# Nanobody swaps against a Guillardia theta peptidylprolyl isomerase

The target is a peptidylprolyl isomerase from Guillardia theta.

Target sequence: MVVEDMKVGEGKTAESQDTVTMKYVGRLEDGTQFDASSRFKFTIDAGEVIKGWDRGVKGMKKGGKRKLTIPPKLGYGKRGSPPEIPPNSTLIFEVELLSIS

Starting nanobody binder, numbered sequentially like the target: EVQLQASGGGFVQPGGSLRLSCAASGSISTLKYVGWFRQAPGKEREFVSAIRGGGSGTSYYADSVKGRFTISRDNSKNTVYLQMNSLRAEDTATYYCAPLSSGPRSQDYYYWGQGTQVTVSS

A model of the two together, with the target as the first chain:
């Protein structure tokens, strides 16, 4: 899994079991956008999201931005996620941490 | 979180029709999709169909059901329907509906419930 800091944020660091609010865009390797949100809330390491997100959002600070390149094993694996995500997809997310609750 | 409950299954002869219902605990217009999945004994759960919760109601179908199944929604009743026509023995399965929300949700996030049994046999 590749984690690229595009902007380092300030203040509190997002940790396991924190509830965070995110902005993101998700794309397949060919550039096709499959998902986006201006406001998405989840709890880190609570089984709510794919493993690549739990690992990739940990350590971010408010206002930080990352590019996550998530291999299938840390994403949706051989099943994919119909209708948008085929089997064995590598996922590219650009994420921004908006707040830690 | 919006929860969905599938119902309307039954026993039907090959070539017959059946309509499944997916009742939501809240507004389906806030969901990215409502999806139908099915699982036969000894097989993996597979995608059947999905419809956007809001907007135009764009619909998606697995190749194995295209032309035979129609997904629809009634937002006033917070319910999604799956009309199944020209049923075949291979359509026999437990059918589940689930909210496919925005975000990179894991498969463990969704509550699949008990589903509704569809049996197609002569």
């Amino acid at each position: 899994m590749v984690v690229e800091d595009m902007k380092v944020g300030e203040g509190k660091t997002a940790e396991s079991q924190d509830t965070v609010t995110m902005k993101y865009v998700g794309r397949l390797e060919d550039g096709t956008q499959f998902d986006a949100s201006s406001r998405f809330k989840f709890t880190i390491d609570a089984g709510e999201v794919i493993k690549g997100w739990d690992r990739g959002v940990k350590g971010m600070k408010k206002g930080g931005k990352r590019k996550l390149t998530i291999p299938p094993k840390l994403g949706y694996g051989k099943r994919g996620s119909p209708p948008e995500i085929p089997p064995n997809s590598t996922l590219i997310f650009e994420v921004e941490l908006l707040s830690i609750s | 979180e919006v929860q969905l409950q599938a119902s309307g299954g039954g026993f039907v002869q090959p070539g017959g029709s059946l309509r499944l219902s997916c009742a939501a605990s809240g507004s389906i217009s806030t969901l990215k999709y409502v999806g139908w999945f099915r699982q036969a004994p000894g097989k993996e759960r597979e995608f059947v169909s999905a419809i956007r919760g809001g907007g135009s109601g764009t619909s998606y179908y697995a190749d194995s059901v295209k032309g035979r199944f129609t997904i629809s929604r009634d937002n006033s009743k917070n319910t999604v329907y799956l009309q199944m026509n020209s049923l075949r023995a291979e359509d026999t399965a437990t059918y589940y509906c689930a909210p496919l929300s925005s975000g990179p949700r894991s498969q463990d996030y969704y509550y699949w419930g008990q589903g509704t049994q569809v049996t197609v046999s002569s």

All structures and binding effects described here are computed predictions, not laboratory measurements.

## Round 1

Three binder swaps are combined: serine 102 to phenylalanine, serine 106 to lysine and glutamine 107 to asparagine. Of these CDR3 residues, only Ser106 has firm contacts, hydrogen bonding to the target's Gly47 and Glu48 backbone and resting against Val49.

Predicted affinity decreases, and the starting sequence remains the working design. Phe102 reaches target Asp35 and Pro82 through Glu84, and Asn107 bonds to target Gly80 and Ser81. Lys106 loses the Gly47 bond, and binder Pro104 leaves target Ile50, possibly offsetting those gains.

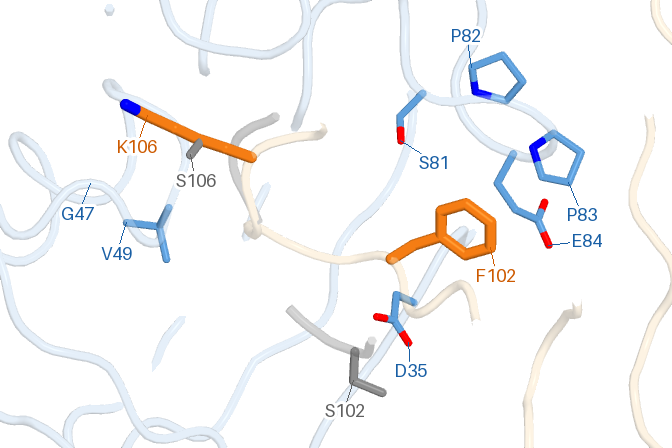
Serine 106 to lysine and serine 102 to phenylalanine near target Asp35, Val49 and Pro83, with old side chains gray, new ones orange and target residues blue. Throughout, dashed lines are the polar contacts of just the one model drawn; the text counts only contacts that most of the models share.

## Round 2

The swap is arginine 105 to valine. Arg105 lies against target Phe40, forms a salt bridge with Glu48 and bonds to Tyr76 through its own backbone.

Predicted affinity stays flat, and the swap is not kept. Valine preserves the Phe40 and Tyr76 contacts, suggesting that the salt bridge contributes little.

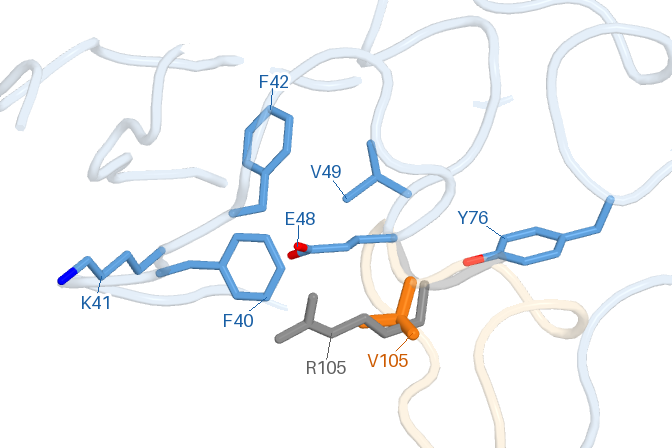
Arginine 105 to valine, with target Phe40, Glu48 and Tyr76.

## Round 3

This round pairs tyrosine 33 to phenylalanine with tyrosine 109 to tryptophan. Tyr33, in CDR1, covers target Pro83 and Glu84 and hydrogen bonds to the latter; Tyr109, in CDR3, touches target Glu48.

The pair is a predicted winner and enters the working design. Both new rings keep their packing partners. The hydroxyl bond disappears, but binder Arg52 gains a salt bridge to Glu84, and binder Ala50 meets Pro83. A charged partner may suit Glu84 better, though neither swap is tested alone.

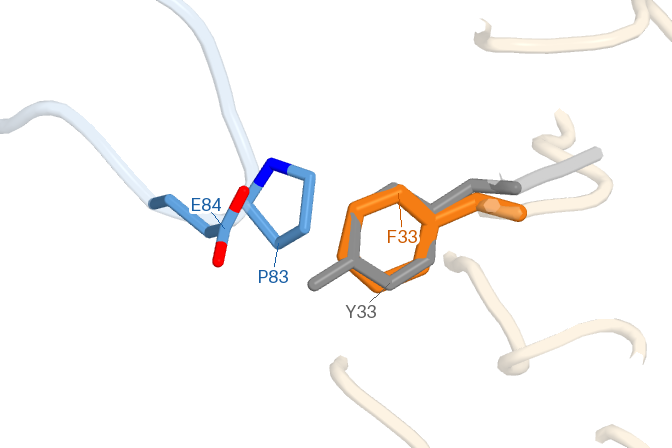
Tyrosine 33 to phenylalanine, with target Pro83 and Glu84.

## Round 4

The swaps are arginine 105 to asparagine and tryptophan 109 to tyrosine. Both original residues contact target Glu48, and Arg105 also engages Phe40 and Tyr76.

The model indicates impaired binding, so neither is kept. Asn105 retains Phe40 and Tyr76 without the salt bridge, while Tyr109 adds contacts with target Ala46 and Gly47. Since valine tolerates losing that bridge, asparagine's polarity beside Phe40 or the smaller ring at 109 is a likelier cause.

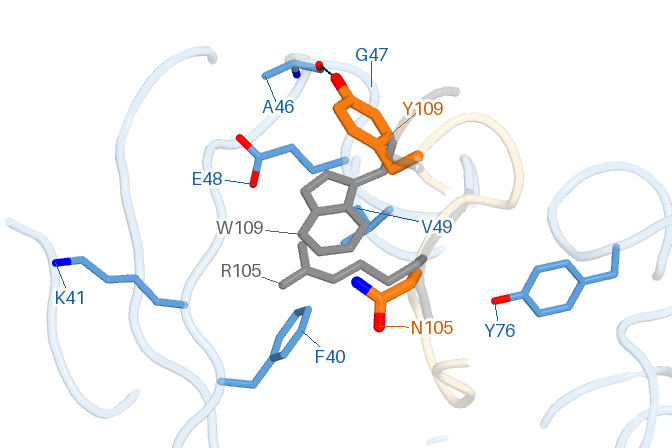
Arginine 105 to asparagine and tryptophan 109 to tyrosine, with target Phe40, Ala46, Glu48 and Tyr76.

## Round 5

The single swap is serine 106 to glycine. Ser106 binds along the target loop from Gly47 to Val49.

Binding drops in the model, and serine stays. Gly106 loses those contacts and only grazes target Tyr76, while binder Glu44 and Arg105 lose salt bridges. Glycine's flexibility and lack of a side chain probably loosen CDR3 from this loop.

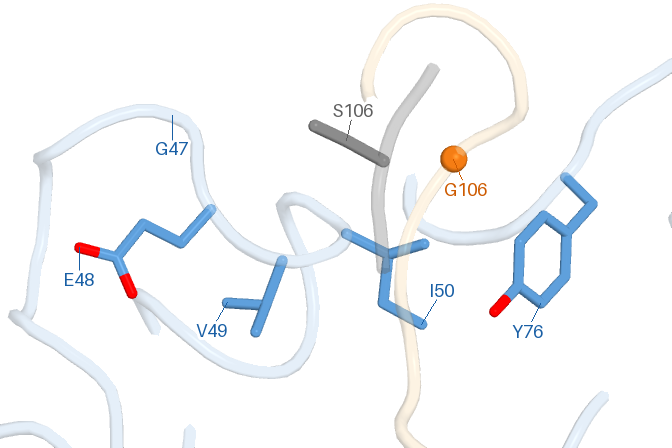
Serine 106 to glycine, with target Gly47, Glu48, Val49 and Tyr76.

## Round 6

This round combines lysine 32 to leucine, arginine 52 to valine and serine 106 to arginine. Lys32, in CDR1, bonds to the target's Phe34 backbone and pairs with Asp35 and Glu84. Arg52, in CDR2, also pairs with Glu84, and Ser106 holds the Gly47 loop.

With these swaps, the predicted interaction is severely undermined, and all are discarded. The model cannot place the binder reliably, so new contacts are unknown. Removing two positive charges from an acidic patch is a plausible cause, but Arg106 may contribute.

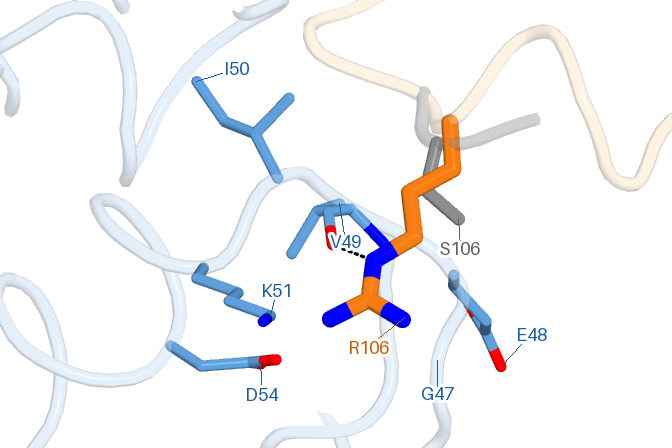
Serine 106 to arginine, with target Gly47, Glu48, Val49 and Ile50.

## Round 7

The swap is serine 102 to lysine. Ser102 only brushes target Tyr24, Asp35 and Phe40.

Predicted affinity is maintained, and the working design is unchanged. Lys102 is similarly peripheral and forms no salt bridge with Asp35, so its charge apparently goes unused.

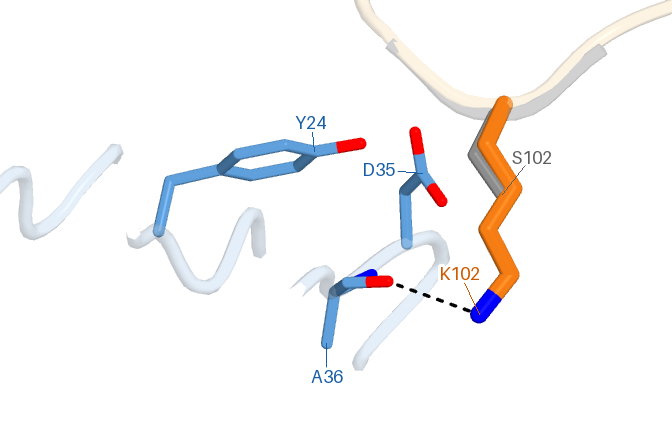
Serine 102 to lysine, with target Tyr24, Asp35 and Ala36.

## Round 8

CDR3 receives glycine 103 to alanine, serine 106 to isoleucine and aspartate 108 to glutamate. Gly103's backbone bonds to target Tyr24 and Asp35, Ser106 follows target Gly47 through Val49, and Asp108 scarcely reaches Gly47.

Predicted affinity moves up, and all three are carried forward. Ala103 nestles against target Phe34, Tyr76 and Ile85. Ile106 keeps the Glu48 backbone bond and covers Val49 and Ile50, while Glu108 has no stable partner. Binder Ser102 and Gln107 gain bonds to target Asp35 and Ser81, respectively. Added nonpolar burial probably outweighs the polar contacts lost, including two from binder Lys32.

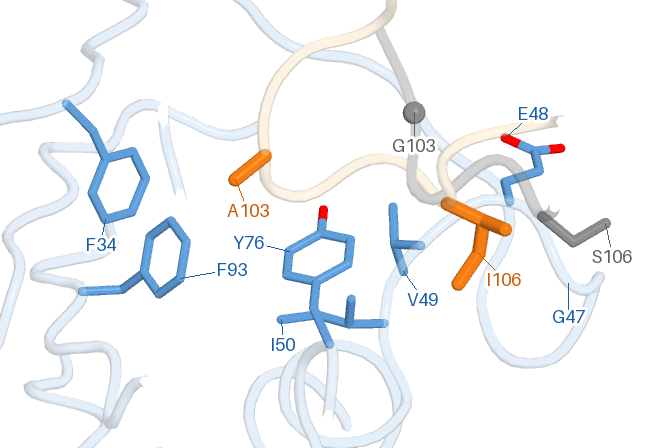
Glycine 103 to alanine and serine 106 to isoleucine, with the old binder overlaid on the new pose near target Phe34, Val49, Ile50 and Tyr76.

## Round 9

Arginine 105 to valine is tested in the updated working design. Here Arg105 contacts target Phe40 and Tyr76 but has no salt bridge.

The swap is neutral for predicted binding and is not adopted. Val105 reproduces both contacts, again suggesting that this position needs no charge.

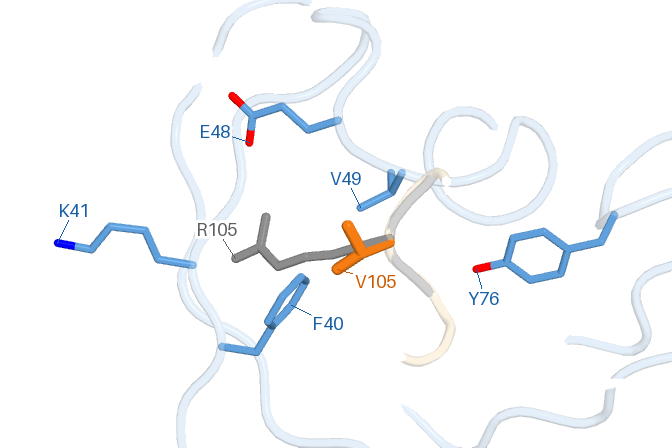
Arginine 105 to valine, with target Phe40, Val49 and Tyr76.

## Round 10

The swaps are alanine 103 to glycine and isoleucine 106 to serine, with Glu108 retained. Ala103 touches target Phe34, Tyr76 and Ile85, and Ile106 lies over Glu48 through Ile50.

The computed effect is an impairment, so alanine and isoleucine remain. The earlier hydrogen bonds return, but much nonpolar packing disappears. This points to positions 103 and 106, rather than Glu108, as the source of the round 8 gain, without separating the two.

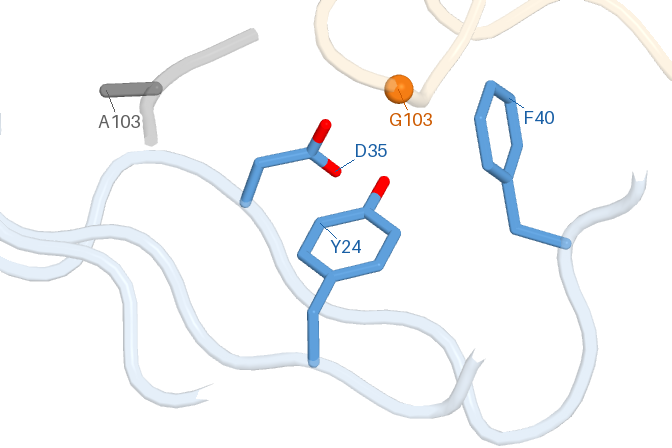
Alanine 103 to glycine, with the old binder overlaid on the new pose near target Tyr24, Asp35 and Phe40.

## Round 11

Alanine 50 to glycine accompanies arginine 105 to valine. Ala50, in CDR2, touches target Pro83, while Arg105 engages target Phe40 and Tyr76.

Modelled binding falls, and the pair is dropped. Val105 keeps its contacts, but Gly50 loses Pro83. Because valine alone is neutral in this same design, the missing methyl group at 50 is the likely cause.

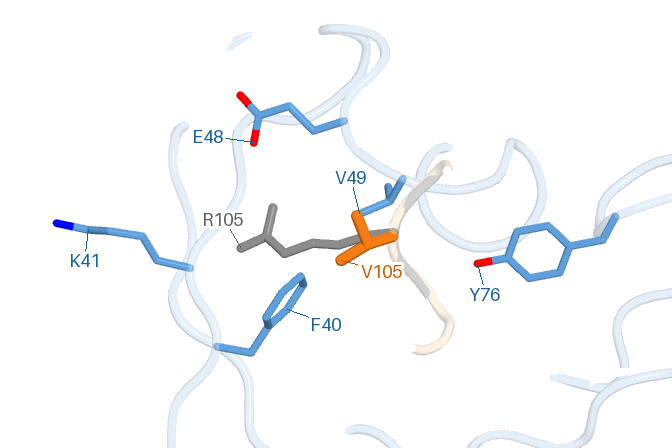
Arginine 105 to valine, with target Phe40, Glu48 and Tyr76.

## Round 12

This round combines leucine 100 to phenylalanine, serine 102 to glutamate and alanine 103 to isoleucine. Leu100 skims target Pro82 and Pro83, Ser102 bonds to target Asp35, and Ala103 sits among target Phe34, Tyr76 and Ile85.

The changes weaken the predicted interaction and are not retained. Phe100 meets both prolines and Ile103 extends to target Phe93, but Glu102 trades the Asp35 bond for contact with Phe40. Binder Gln107 also loses hydrogen bonds. Repulsion from Asp35 or crowding at 103 could be responsible.

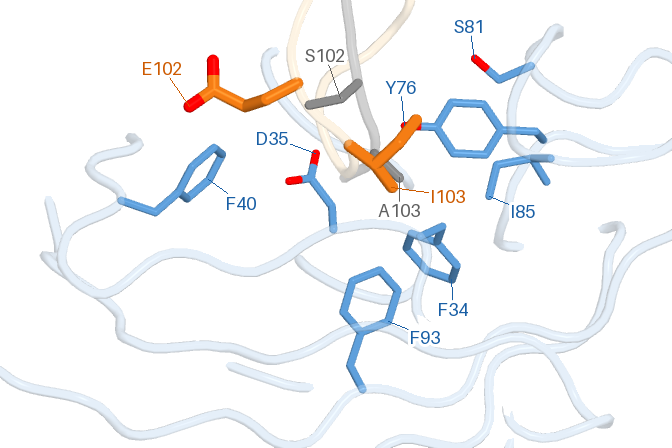
Alanine 103 to isoleucine and serine 102 to glutamate, with target Phe34, Asp35, Phe40 and Phe93.

## Round 13

The swaps are phenylalanine 33 to serine and leucine 100 to valine. Phe33 rests on target Pro83 and Glu84, while Leu100 lightly touches Pro82 and Pro83.

Predicted affinity decreases sharply, and both are rejected. Neither smaller residue holds a contact, and binder Lys32 and Ser102 lose their bonds to target Asp35. The loss of an aromatic ring against proline is the likelier cause, although it is not isolated.

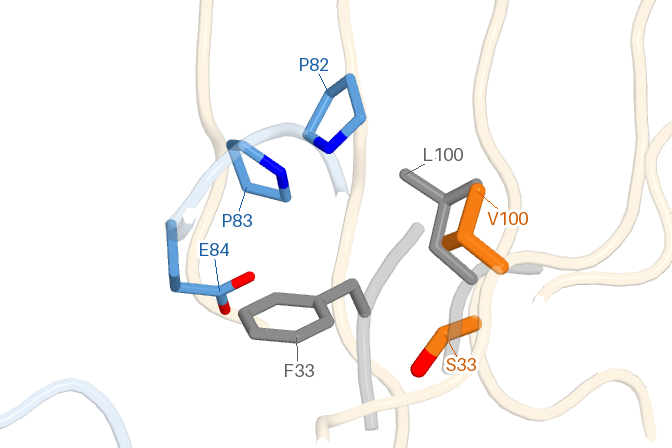
Phenylalanine 33 to serine and leucine 100 to valine, with target Pro82, Pro83 and Glu84.

## Round 14

The single swap is serine 102 to isoleucine. Ser102 hydrogen bonds to target Asp35.

Predicted affinity is down by a wide margin, so serine stays. Ile102 makes only glancing contacts, and binder Ala103 separates from target Ile85. A branched, nonpolar side chain cannot replace the bond and may distort the loop. Lysine's neutral result in round 7 could reflect its flexibility and the absence of that bond at that stage.

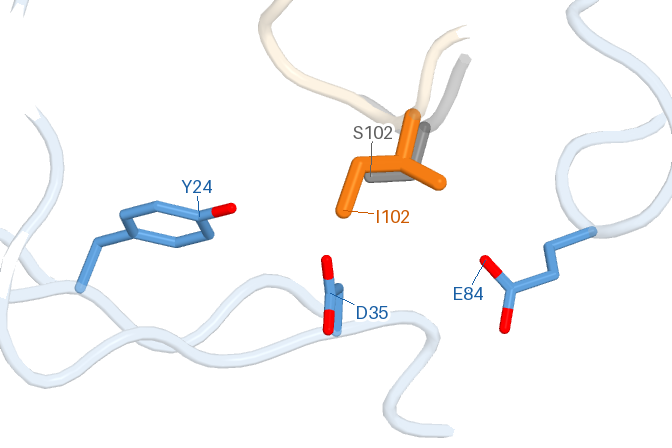
Serine 102 to isoleucine, with target Tyr24, Asp35 and Glu84.

## Round 15

Leucine 100 to phenylalanine is paired with tryptophan 109 to aspartate. Leu100 is at the edge of target Pro82 and Pro83, and Trp109 now lies against target Arg79 and Pro82.

The pair is a heavy loser in predicted binding and is set aside. Phe100 touches Pro82, but Asp109 finds no lasting partner, despite Arg79's opposite charge. Losing tryptophan's broad surface probably matters, although Phe100 also appears in the weaker round 12 design.

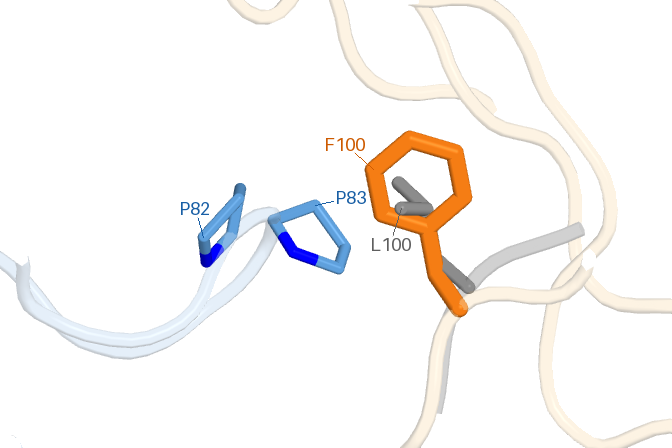
Leucine 100 to phenylalanine, with target Pro82 and Pro83.

## Round 16

The swap is serine 101 to tyrosine. Ser101, in CDR3, makes only marginal contact with target Pro82.

The model indicates improved binding, and Tyr101 joins the working design. It has no persistent target contact itself. Binder Lys32 regains target Phe34 and Glu84, and Ala103 bonds to target Asp35, while several other contacts lapse. An effect on loop shape is possible, but the contacts do not settle the cause.

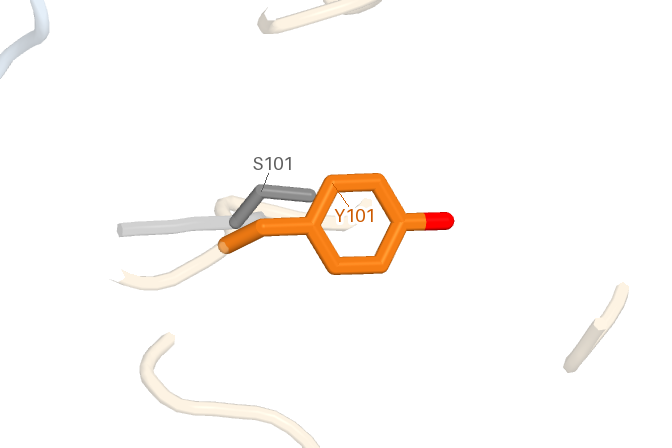
Serine 101 to tyrosine, with no target residue close enough to draw.

## Round 17

The swaps are alanine 50 to methionine and tyrosine 110 to histidine. Ala50 touches target Pro83, and Tyr110, in CDR3, lies against target Arg79.

Binding drops steeply in the model, and neither is kept. Met50 reaches both Pro82 and Pro83, but His110 loses Arg79, and binder Arg52 loses its bridge to target Glu84. Methionine may crowd its neighbors, and histidine may be a poorer partner for arginine.

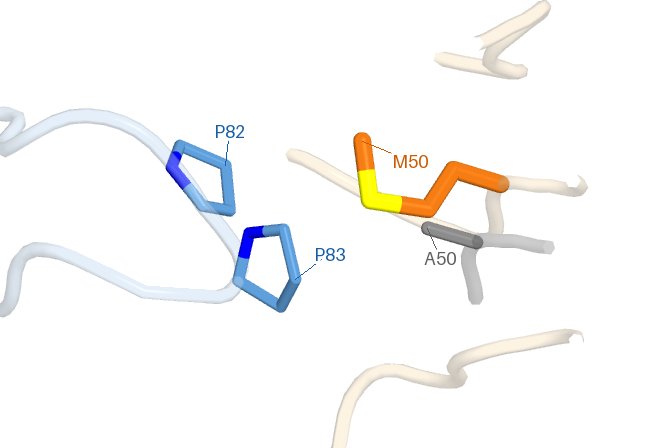
Alanine 50 to methionine, with target Pro82 and Pro83.

## Round 18

This round combines lysine 32 to valine, arginine 52 to histidine and tyrosine 110 to arginine. Lys32 engages target Phe34, Asp35 and Glu84; Arg52 pairs with Glu84; and Tyr110 touches target Arg79.

These swaps undermine the predicted interaction and are discarded. None of the new residues maintains a target contact. The acidic patch loses its salt bridges and Arg110 may repel Arg79, but the individual costs are unresolved.

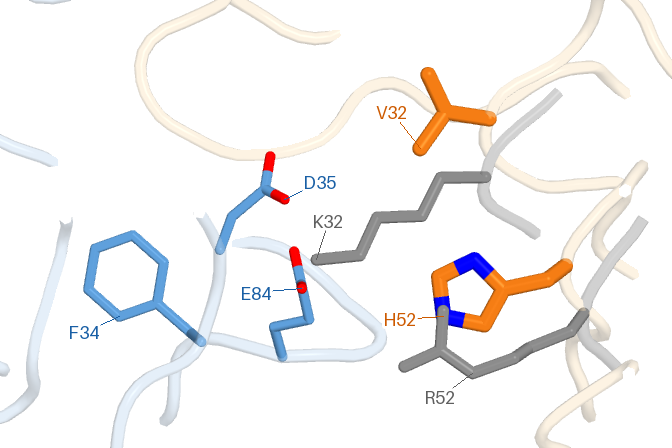
Lysine 32 to valine and arginine 52 to histidine, with target Phe34, Asp35 and Glu84.

## Best design and target preferences

The best design comes from round 16 and carries Phe33, Tyr101, Ala103, Ile106, Glu108 and Trp109. Its interface is modelled confidently, and its predicted binding is far better than that of the starting nanobody.

Final sequence: EVQLQASGGGFVQPGGSLRLSCAASGSISTLKFVGWFRQAPGKEREFVSAIRGGGSGTSYYADSVKGRFTISRDNSKNTVYLQMNSLRAEDTATYYCAPLYSAPRIQEWYYWGQGTQVTVSS

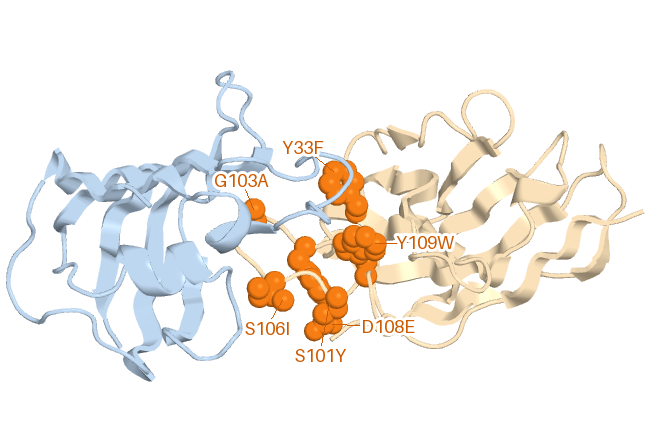
The final complex, with the target pale blue, the binder pale orange and side chains that differ from the start as orange spheres.

The predictions favor a CDR3 that fills the target's nonpolar pocket while keeping its backbone hydrogen bonds. Binder Pro104, never varied, sits among target Tyr24, Phe40, Val49, Ile50, Trp53 and Phe93. Around it, the preferred combination is a small alanine at 103 and a hydrophobic isoleucine at 106. Position 105 accepts arginine or valine, and tyrosine at 101 appears to help indirectly.

Outside the pocket, the target's Asp35 and Glu84 favor positive partners at binder positions 32 and 52, with a small hydrogen bond donor at 102. The target's Arg79, Pro82 and Pro83 favor aromatic rings at binder positions 33, 109 and 110, with alanine at 50. Several of these preferences rest on combined swaps.

The predictions argue against glycine at 50 or 106, isoleucine at 102, shrinking the aromatic residues, and removing the positive charges at 32 and 52. Added bulk at 50, 100 or 103 appears only in designs predicted to bind more weakly, even where it creates new contacts.